Scientist: The target is small ribosomal subunit protein bS20 from Planctomycetota: MPNSNSATKRLRQNVTRRDRNRAVKSDLRTQLRKVHAAVAAGDVATAEAEFIVVAKKLDQAGSSKIMHRNTASRTKSRLQKAIKAVKQKAAQ

The starting nanobody, numbered sequentially, is: EVQLVESGGGLVQAGGSLRLFCAASGFTISSYIIAWLRQAPGKRREWVALIDKNEPPIYADSVKDRFTISRDNAKNTVSLQMNSLKPEDTAIYFCARLEGNFVYLWGQGTQVTVSS

A model of the two together, with the target as the first chain:
């Protein structure tokens, strides 16, 4: 049972970090769903705008190790490909 | 025979409210991502709101704080409460089942017309 100020401080810091990481992951999921919804709708302008937002967040998550860098990079690549496909269909 | 059927569309004055319904048959609506999309005359289709299994609903910026999507699992329906309607909300509204980046299933659409 921790009775020292050092042990209590460290426990409190761990909870705060977990809450922040959970919030970041939840926000990422929300932003990814917005891009997916825009792509599904064929809404190129919205998909591109939302992609800029989520790409920045994916880079930040990869840098802070909340998400593996390779996962962040692959996710961005898949979104770019999906947006490009919708954009090409709209030009036809 | 898997389908979505929209209802509740109509003519309403600006500032008014309207509630749309999307009834699912042939599948359990709570097991899938359901979205409302809309298409105004001469414009491309845009997403409006979506509801996922265990996640909070999300909304396009243009309708946030005015529209509310909800699900009734007992009736196997999704609804869209639209408040503070504006002429730019005039569109055919579609209910859709999403799978990743794709719409797997479309409803027929219901017309919403907002007069100034």
């Amino acid at each position: 049972m921790p009775n020292s100020n050092s042990a209590t401080k460290r426990l409190r810091q761990n909870v705060t970090r977990r809450d922040r990481n959970r919030a970041v992951k939840s926000d990422l999921r929300t932003q990814l769903r917005k891009v997916h919804a825009a792509v599904a709708a064929g809404d190129v302008a919205t998909a591109e705008a939302e992609f800029i937002v989520v790409a920045k967040k994916l880079d930040q998550a990869g840098s802070s190790k909340i998400m593996h860098r390779n996962t962040a990079s692959r996710t961005k690549s898949r979104l770019q490909k999906a947006i490009k496909a919708v954009k090409q269909k709209a030009a036809q | 025979e898997v389908q979505l059927v929209e209802s509740g569309g109509g003519l309403v004055q600006a500032g008014g409210s309207l509630r749309l319904f999307c009834a699912a048959s042939g599948f359990t609506i709570s097991s899938y991502i359901i979205a409302w999309l809309r298409q105004a005359p001469g414009k491309r289709r845009e997403w409006v709101a979506l509801i996922d299994k265990n996640e909070p609903p999300i909304y396009a910026d243009s309708v946030k704080d005015r529209f509310t999507i909800s699900r009734d699992n007992a009736k196997n329906t999704v609804s869209l409460q639209m408040n503070s309607l504006k002429p730019e909300d005039t569109a055919i509204y579609f209910c859709a089942r999403l799978e990743g980046n794709f719409v797997y299933l479309w409803g027929q659409g219901t017309q919403v017309t907002v007069s100034s």

Colleague: All structures and binding effects here come from computation rather than measurement.

Scientist: What does L98A do in the nanobody's CDR3?

Colleague: It is predicted to destabilize the complex greatly. Leu98 rests against the target's Ala40, and with alanine there is no reliable binding pose. So small a target residue probably needs a partner long enough to reach it.

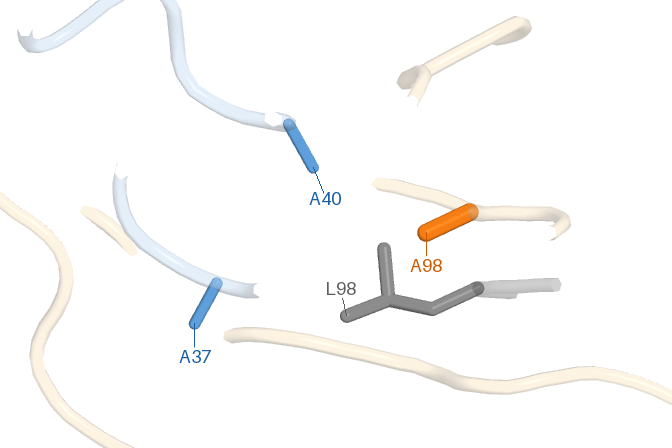
L98A near target Ala37 and Ala40, with the old side chain gray, the new one orange and target residues blue, as in all close-ups. Each close-up shows one of several predicted models, with close polar atoms joined by dashes; a bond that most other predictions lack is treated as absent in the text.

Scientist: And G100D with N101D, in the same loop?

Colleague: The pair is predicted to destabilize the complex. In the parent, Gly100 grazes target His36, while Asn101 hydrogen-bonds to it and lies against target Val39. The variant has no dependable pose. Adjacent negative charges may suit this partly nonpolar patch poorly.

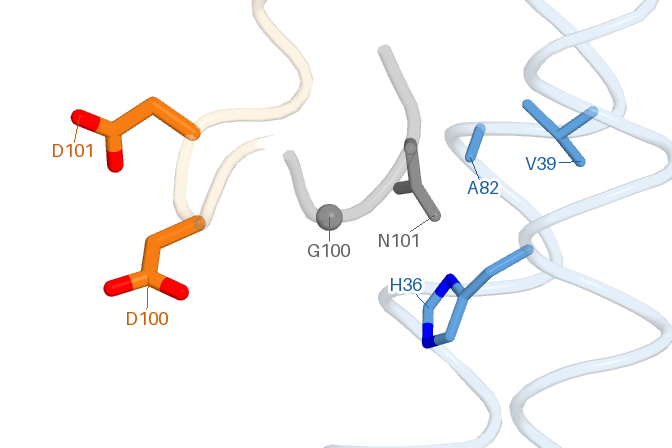
G100D and N101D, overlaid on the parent's pose, with target His36, Val39 and Ala82.

Scientist: What about E55D and Y59F in CDR2?

Colleague: Predicted stability is essentially unchanged. Like glutamate, Asp55 lies against target Arg29 and Arg33 and forms a salt bridge with Arg29. Phe59 skims target Lys34 as tyrosine does, so the hydroxyl seems dispensable. The parent stays.

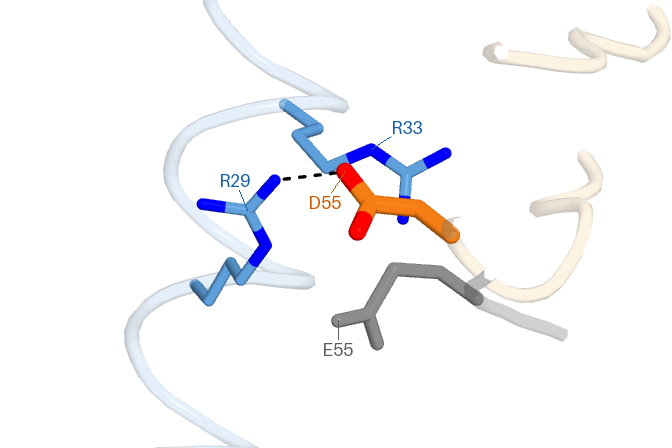
E55D with target Arg29 and Arg33.

Scientist: How does D52A in CDR2 fare with F102P in CDR3?

Colleague: This variant is predicted to destabilize the complex severely, and its placement is uncertain. Alanine cannot keep Asp52's salt bridge to target Arg33. Phe102 only brushes target Ala40, but proline could distort the loop, so either mutation might be responsible.

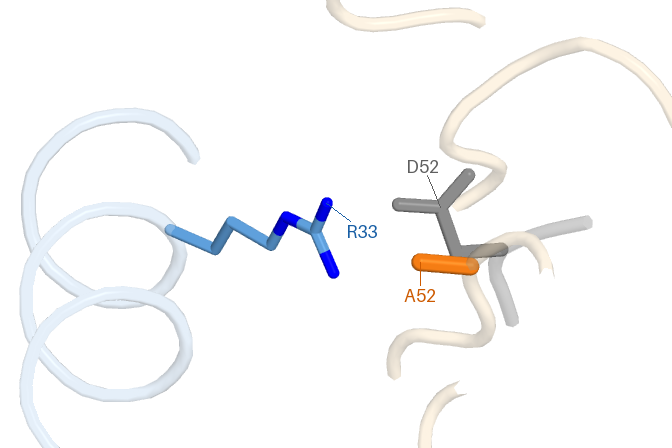
D52A with target Arg33.

Scientist: Suppose D52A comes with E55V instead.

Colleague: Again the prediction is strong destabilization, with no trustworthy pose. Both acids that pair with target Arg29 and Arg33 are gone, which plausibly leaves those positive charges uncompensated.

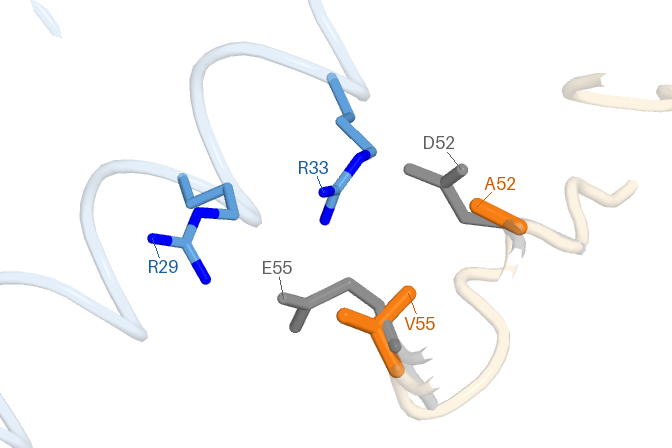
D52A and E55V, overlaid on the parent's pose, with target Arg29 and Arg33.

Scientist: What happens with D52Y and I58F in CDR2?

Colleague: They are predicted to destabilize the complex. Tyrosine removes the charge facing target Arg33, and phenylalanine adds bulk where Ile58 fits against target Arg33 and Lys34. Either could explain why no convincing pose emerges.

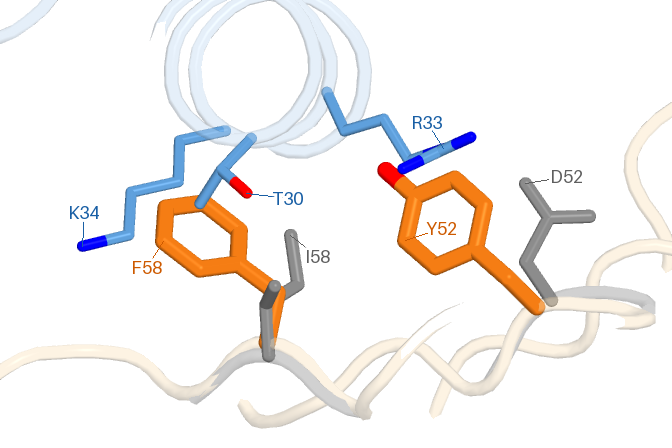
D52Y and I58F, overlaid on the parent's pose, with target Thr30, Arg33 and Lys34.

Scientist: And E55Y by itself?

Colleague: It is predicted to leave stability about the same, so the parent is retained. Tyr55 gives up the salt bridge to target Arg29 and the contact with Arg33, but still lies against Arg29. An aromatic ring can sit well along arginine, which may compensate.

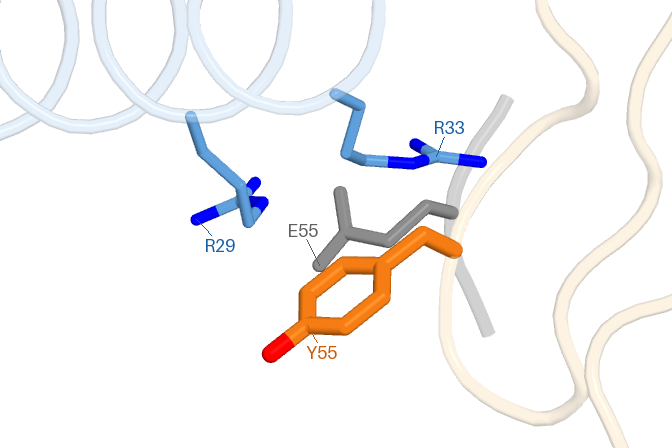
E55Y with target Arg29 and Arg33.

Scientist: Back in CDR3, what do G100Y and N101S do?

Colleague: Together they are predicted to destabilize the complex, leaving the pose unresolved. Serine may be too short to reproduce Asn101's contacts with target His36 and Val39, and tyrosine may restrict a loop that relies on glycine's flexibility.

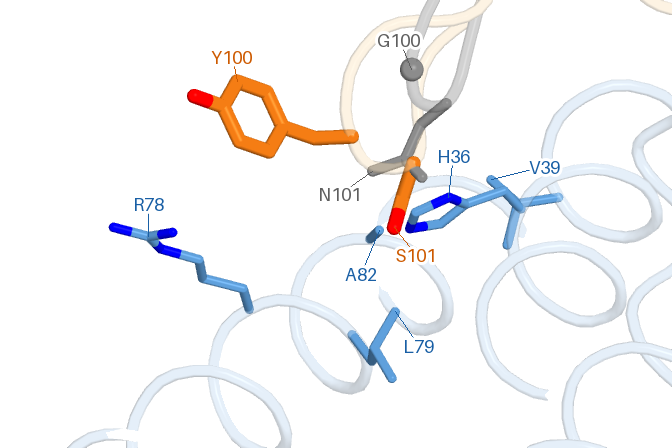
G100Y and N101S with target His36, Val39, Arg78, Leu79 and Ala82.

Scientist: What about I29V in CDR1 together with E55Y?

Colleague: This combination is predicted to stabilize the complex greatly, and it becomes the parent. Tyr55 again lies against target Arg29. The nanobody's Asp52 gains a salt bridge to Arg29, its Ile33 meets target Arg33, and its Ile58 reaches target Thr30. Since E55Y alone is neutral, I29V appears to matter, at least alongside it. Neither isoleucine nor valine at 29 steadily touches the target, so the effect may be indirect, through loop shape.

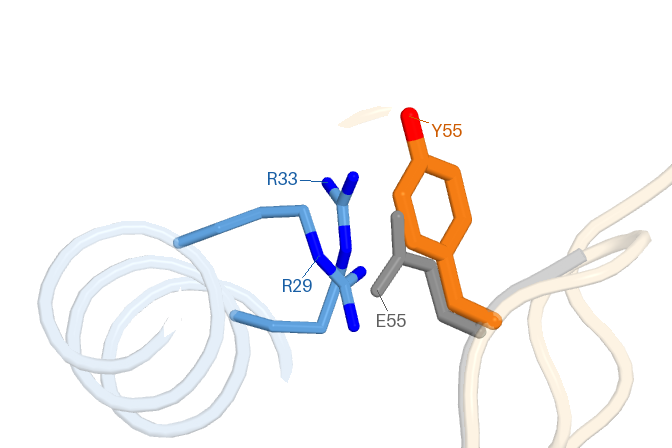
E55Y with target Arg29 and Arg33.

Scientist: How do D52E and the CDR3 mutation Y104N compare with that parent?

Colleague: They are predicted to stabilize the complex further, and both carry forward. Asp52 bridges target Arg29 and Arg33, whereas the longer Glu52 concentrates on Arg33, lying along it and keeping that salt bridge. The nanobody's Tyr55 now meets Arg33 too, and its Pro56 backbone hydrogen-bonds to it, while Ile33 loses Arg33 and Ile58 loses target Thr30. Position 104 has no lasting contact before or after, but the credit cannot be divided.

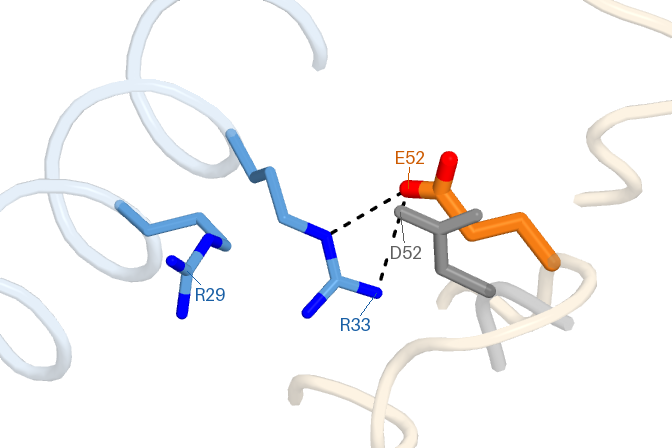
D52E with target Arg29 and Arg33.

Scientist: What comes of E99T and G100D in CDR3?

Colleague: The predicted effect is to destabilize the complex. Position 99 stays clear of the target, and Asp100 trades glycine's light touch on target His36 for a salt bridge with Arg33. The nanobody's Leu50, Glu52 and Ile58 gain contacts, but the close fit of Glu52, Tyr55 and Pro56 around Arg33 is lost. The new bridge may come at that arrangement's expense.

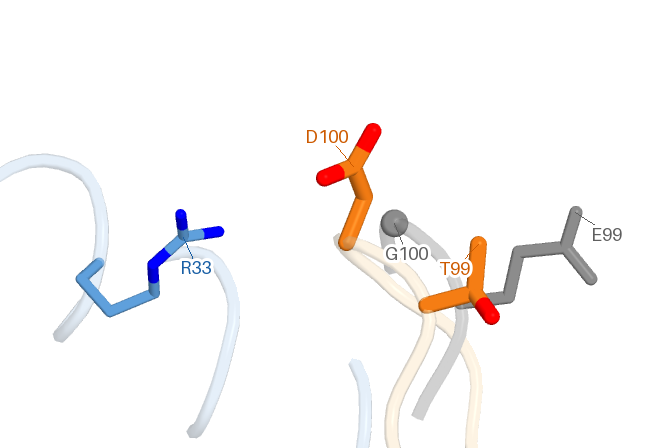
E99T and G100D with target Arg33.

Scientist: And G100D with V103K, also in CDR3?

Colleague: That pairing is also predicted to destabilize the complex. Asp100 only grazes target His36 and Arg78, and Lys103 loses valine's nonpolar contact with target Ala40. The nanobody shifts, and its framework Trp47 leaves target Lys34 and Ala38. New contacts, including framework Leu37 against Ala40, apparently fail to compensate.

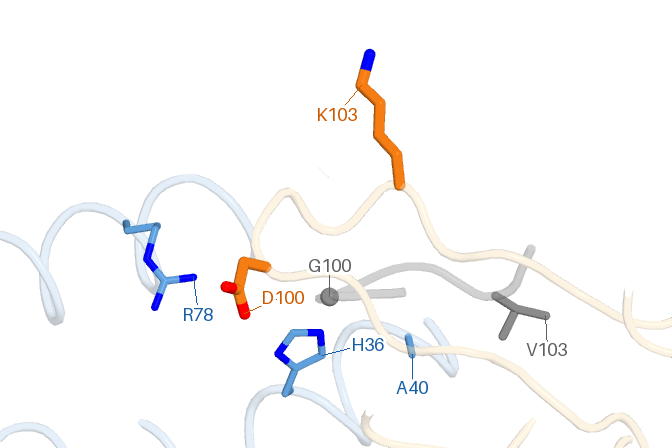
G100D and V103K with target His36, Ala40 and Arg78.

Scientist: What if G100D accompanies N54G in CDR2?

Colleague: The complex is predicted to be sharply destabilized. Neither new residue holds a target contact, and Asn54 has none to lose. The losses lie nearby: the nanobody's Glu52 and Tyr55 no longer nestle against target Arg33, and Asn101 leaves target Val39.

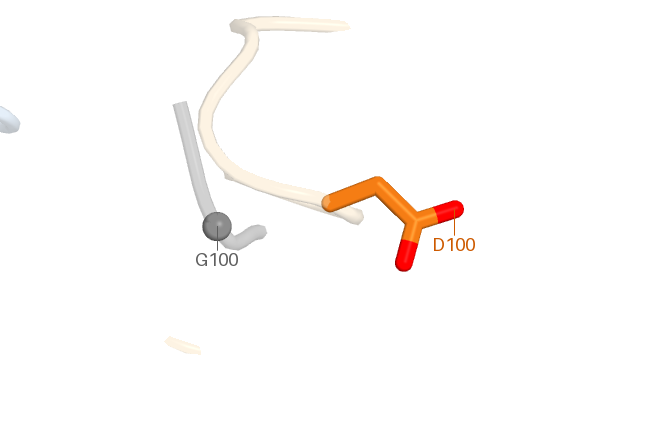
G100D, with no target residue near enough to draw.

Scientist: How about I58L with N101D?

Colleague: They are predicted to destabilize the complex substantially. Leu58 keeps target Arg33 but loses Lys34. Asp101 still hydrogen-bonds to target His36, but loses asparagine's snug fit against His36 and Val39 and its backbone hydrogen bond with Ala40. Keeping the His36 bond seems insufficient, though either mutation could drive the loss.

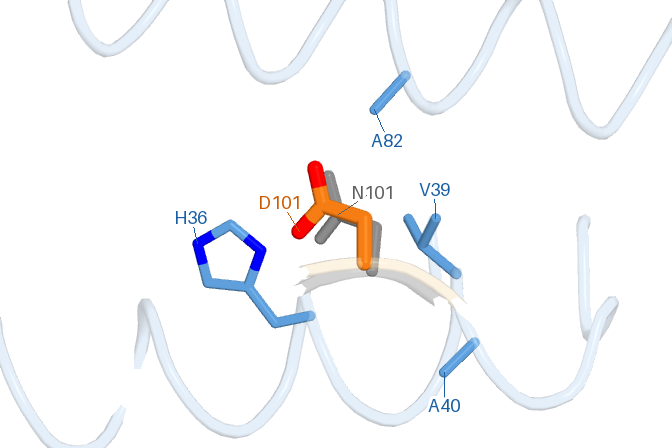
N101D with target His36, Val39, Ala40 and Ala82.

Scientist: And I58V alone?

Colleague: Stability is predicted to hold roughly steady, and the parent stays. Val58 keeps target Lys34 and exchanges Arg33 for Thr30. The nanobody's Glu52, Tyr55 and Pro56 loosen around Arg33, but its Ile33 meets that arginine and Glu52 bridges to target Arg29. These changes seem to balance.

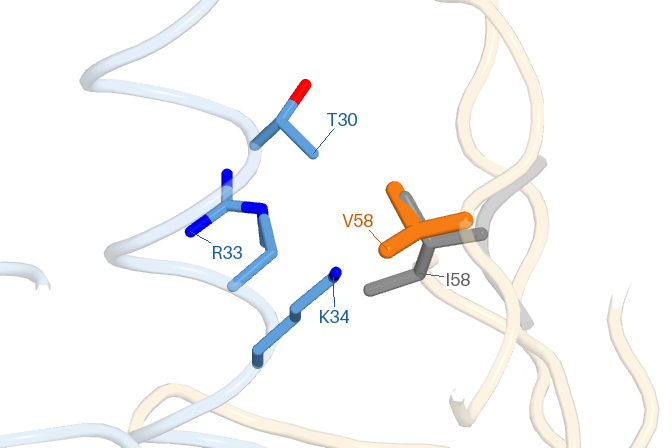
I58V with target Thr30, Arg33 and Lys34.

Scientist: What does G100D do on its own?

Colleague: It is predicted to destabilize the complex greatly. Asp100 finds no steady partner, and neighboring Asn101 loses both target His36 and Val39. Glycine hardly touches the target, so its likely role is to permit a backbone shape that positions Asn101. That would fit the losses in every variant with aspartate or tyrosine here.

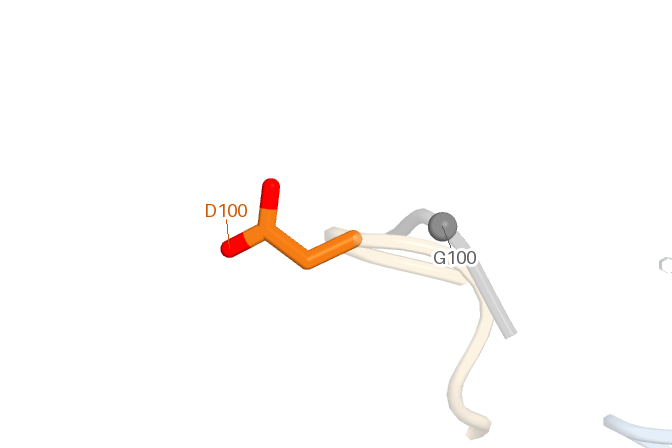
G100D, with no target residue within drawing range.

Scientist: What about L50S in CDR2?

Colleague: This mutation is predicted to stabilize the complex, and it joins the parent. Leucine brushes target Arg33 and Ala37, serine only Ala37. The nanobody's Trp47 gains a backbone hydrogen bond with target Asp43, and Leu98 reaches Ala37. Meanwhile Trp47 loses target Ala38, Val103 loses target Ala40, and framework Asp61 loses a salt bridge to target Lys34. The smaller side chain may let the surfaces settle together more favorably.

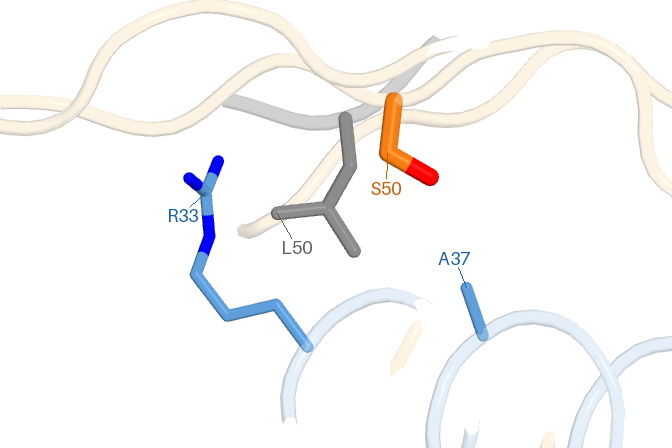
L50S with target Arg33 and Ala37.

Scientist: How do I58L and N101D fare on this parent?

Colleague: They are predicted to destabilize the complex heavily, this time without a credible pose. Ile58 lies against target Arg33 and Lys34, and Asn101 engages His36 and Val39. Altered branching at one site or added charge at the other may upset those contacts.

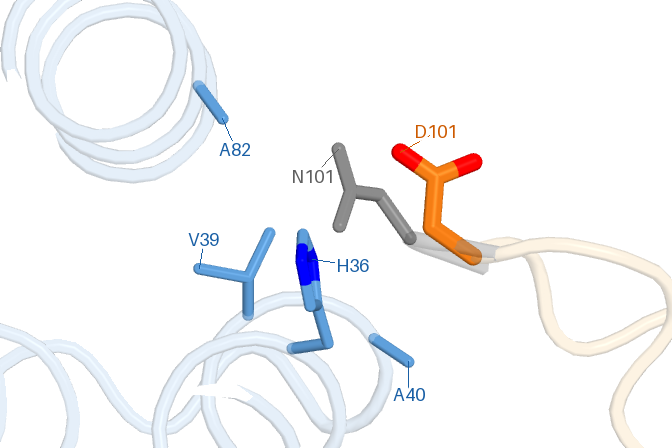
N101D, overlaid on the parent's pose, with target His36, Val39, Ala40 and Ala82.

Scientist: Which design is best overall?

Colleague: The one carrying I29V, L50S, D52E, E55Y and Y104N. It has a confidently modelled interface and is predicted to form a far more stable complex than the starting nanobody.

Its sequence is: EVQLVESGGGLVQAGGSLRLFCAASGFTVSSYIIAWLRQAPGKRREWVASIEKNYPPIYADSVKDRFTISRDNAKNTVSLQMNSLKPEDTAIYFCARLEGNFVNLWGQGTQVTVSS

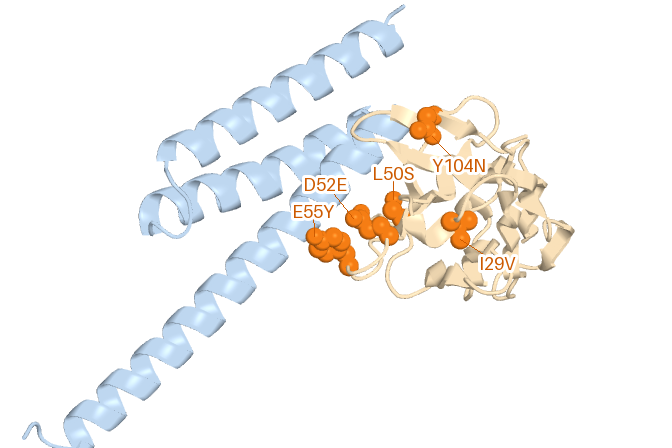
The final complex, with the target pale blue, the nanobody pale orange and the side chains that differ from the start as orange spheres.

Scientist: So what does this target want from a binder?

Colleague: The predictions favor a CDR2 that surrounds target Arg33, with an acid at 52, the backbone of Pro56, and isoleucine or valine at 58, which also meets target Lys34. Position 55, facing target Arg29, accepts an acid or tyrosine. The best design pairs that tyrosine with valine at 29 and has a small serine at 50.

The target's alanine-rich stretch favors nonpolar partners: Trp47 against Ala37, Leu98 against Ala37 and Ala40, and Leu37 against Ala41. In CDR3, the predictions favor flexible Gly100 followed by neutral Asn101, which engages target His36 and Val39.

They argue most directly against shortening Leu98 to alanine or putting aspartate at 100. Removing the acid at 52, replacing Asn101, and placing leucine or phenylalanine at 58 also look unfavorable, though those appear only in combinations. Even against this arginine-bearing surface, extra negative charge is best avoided where it disturbs the existing fit.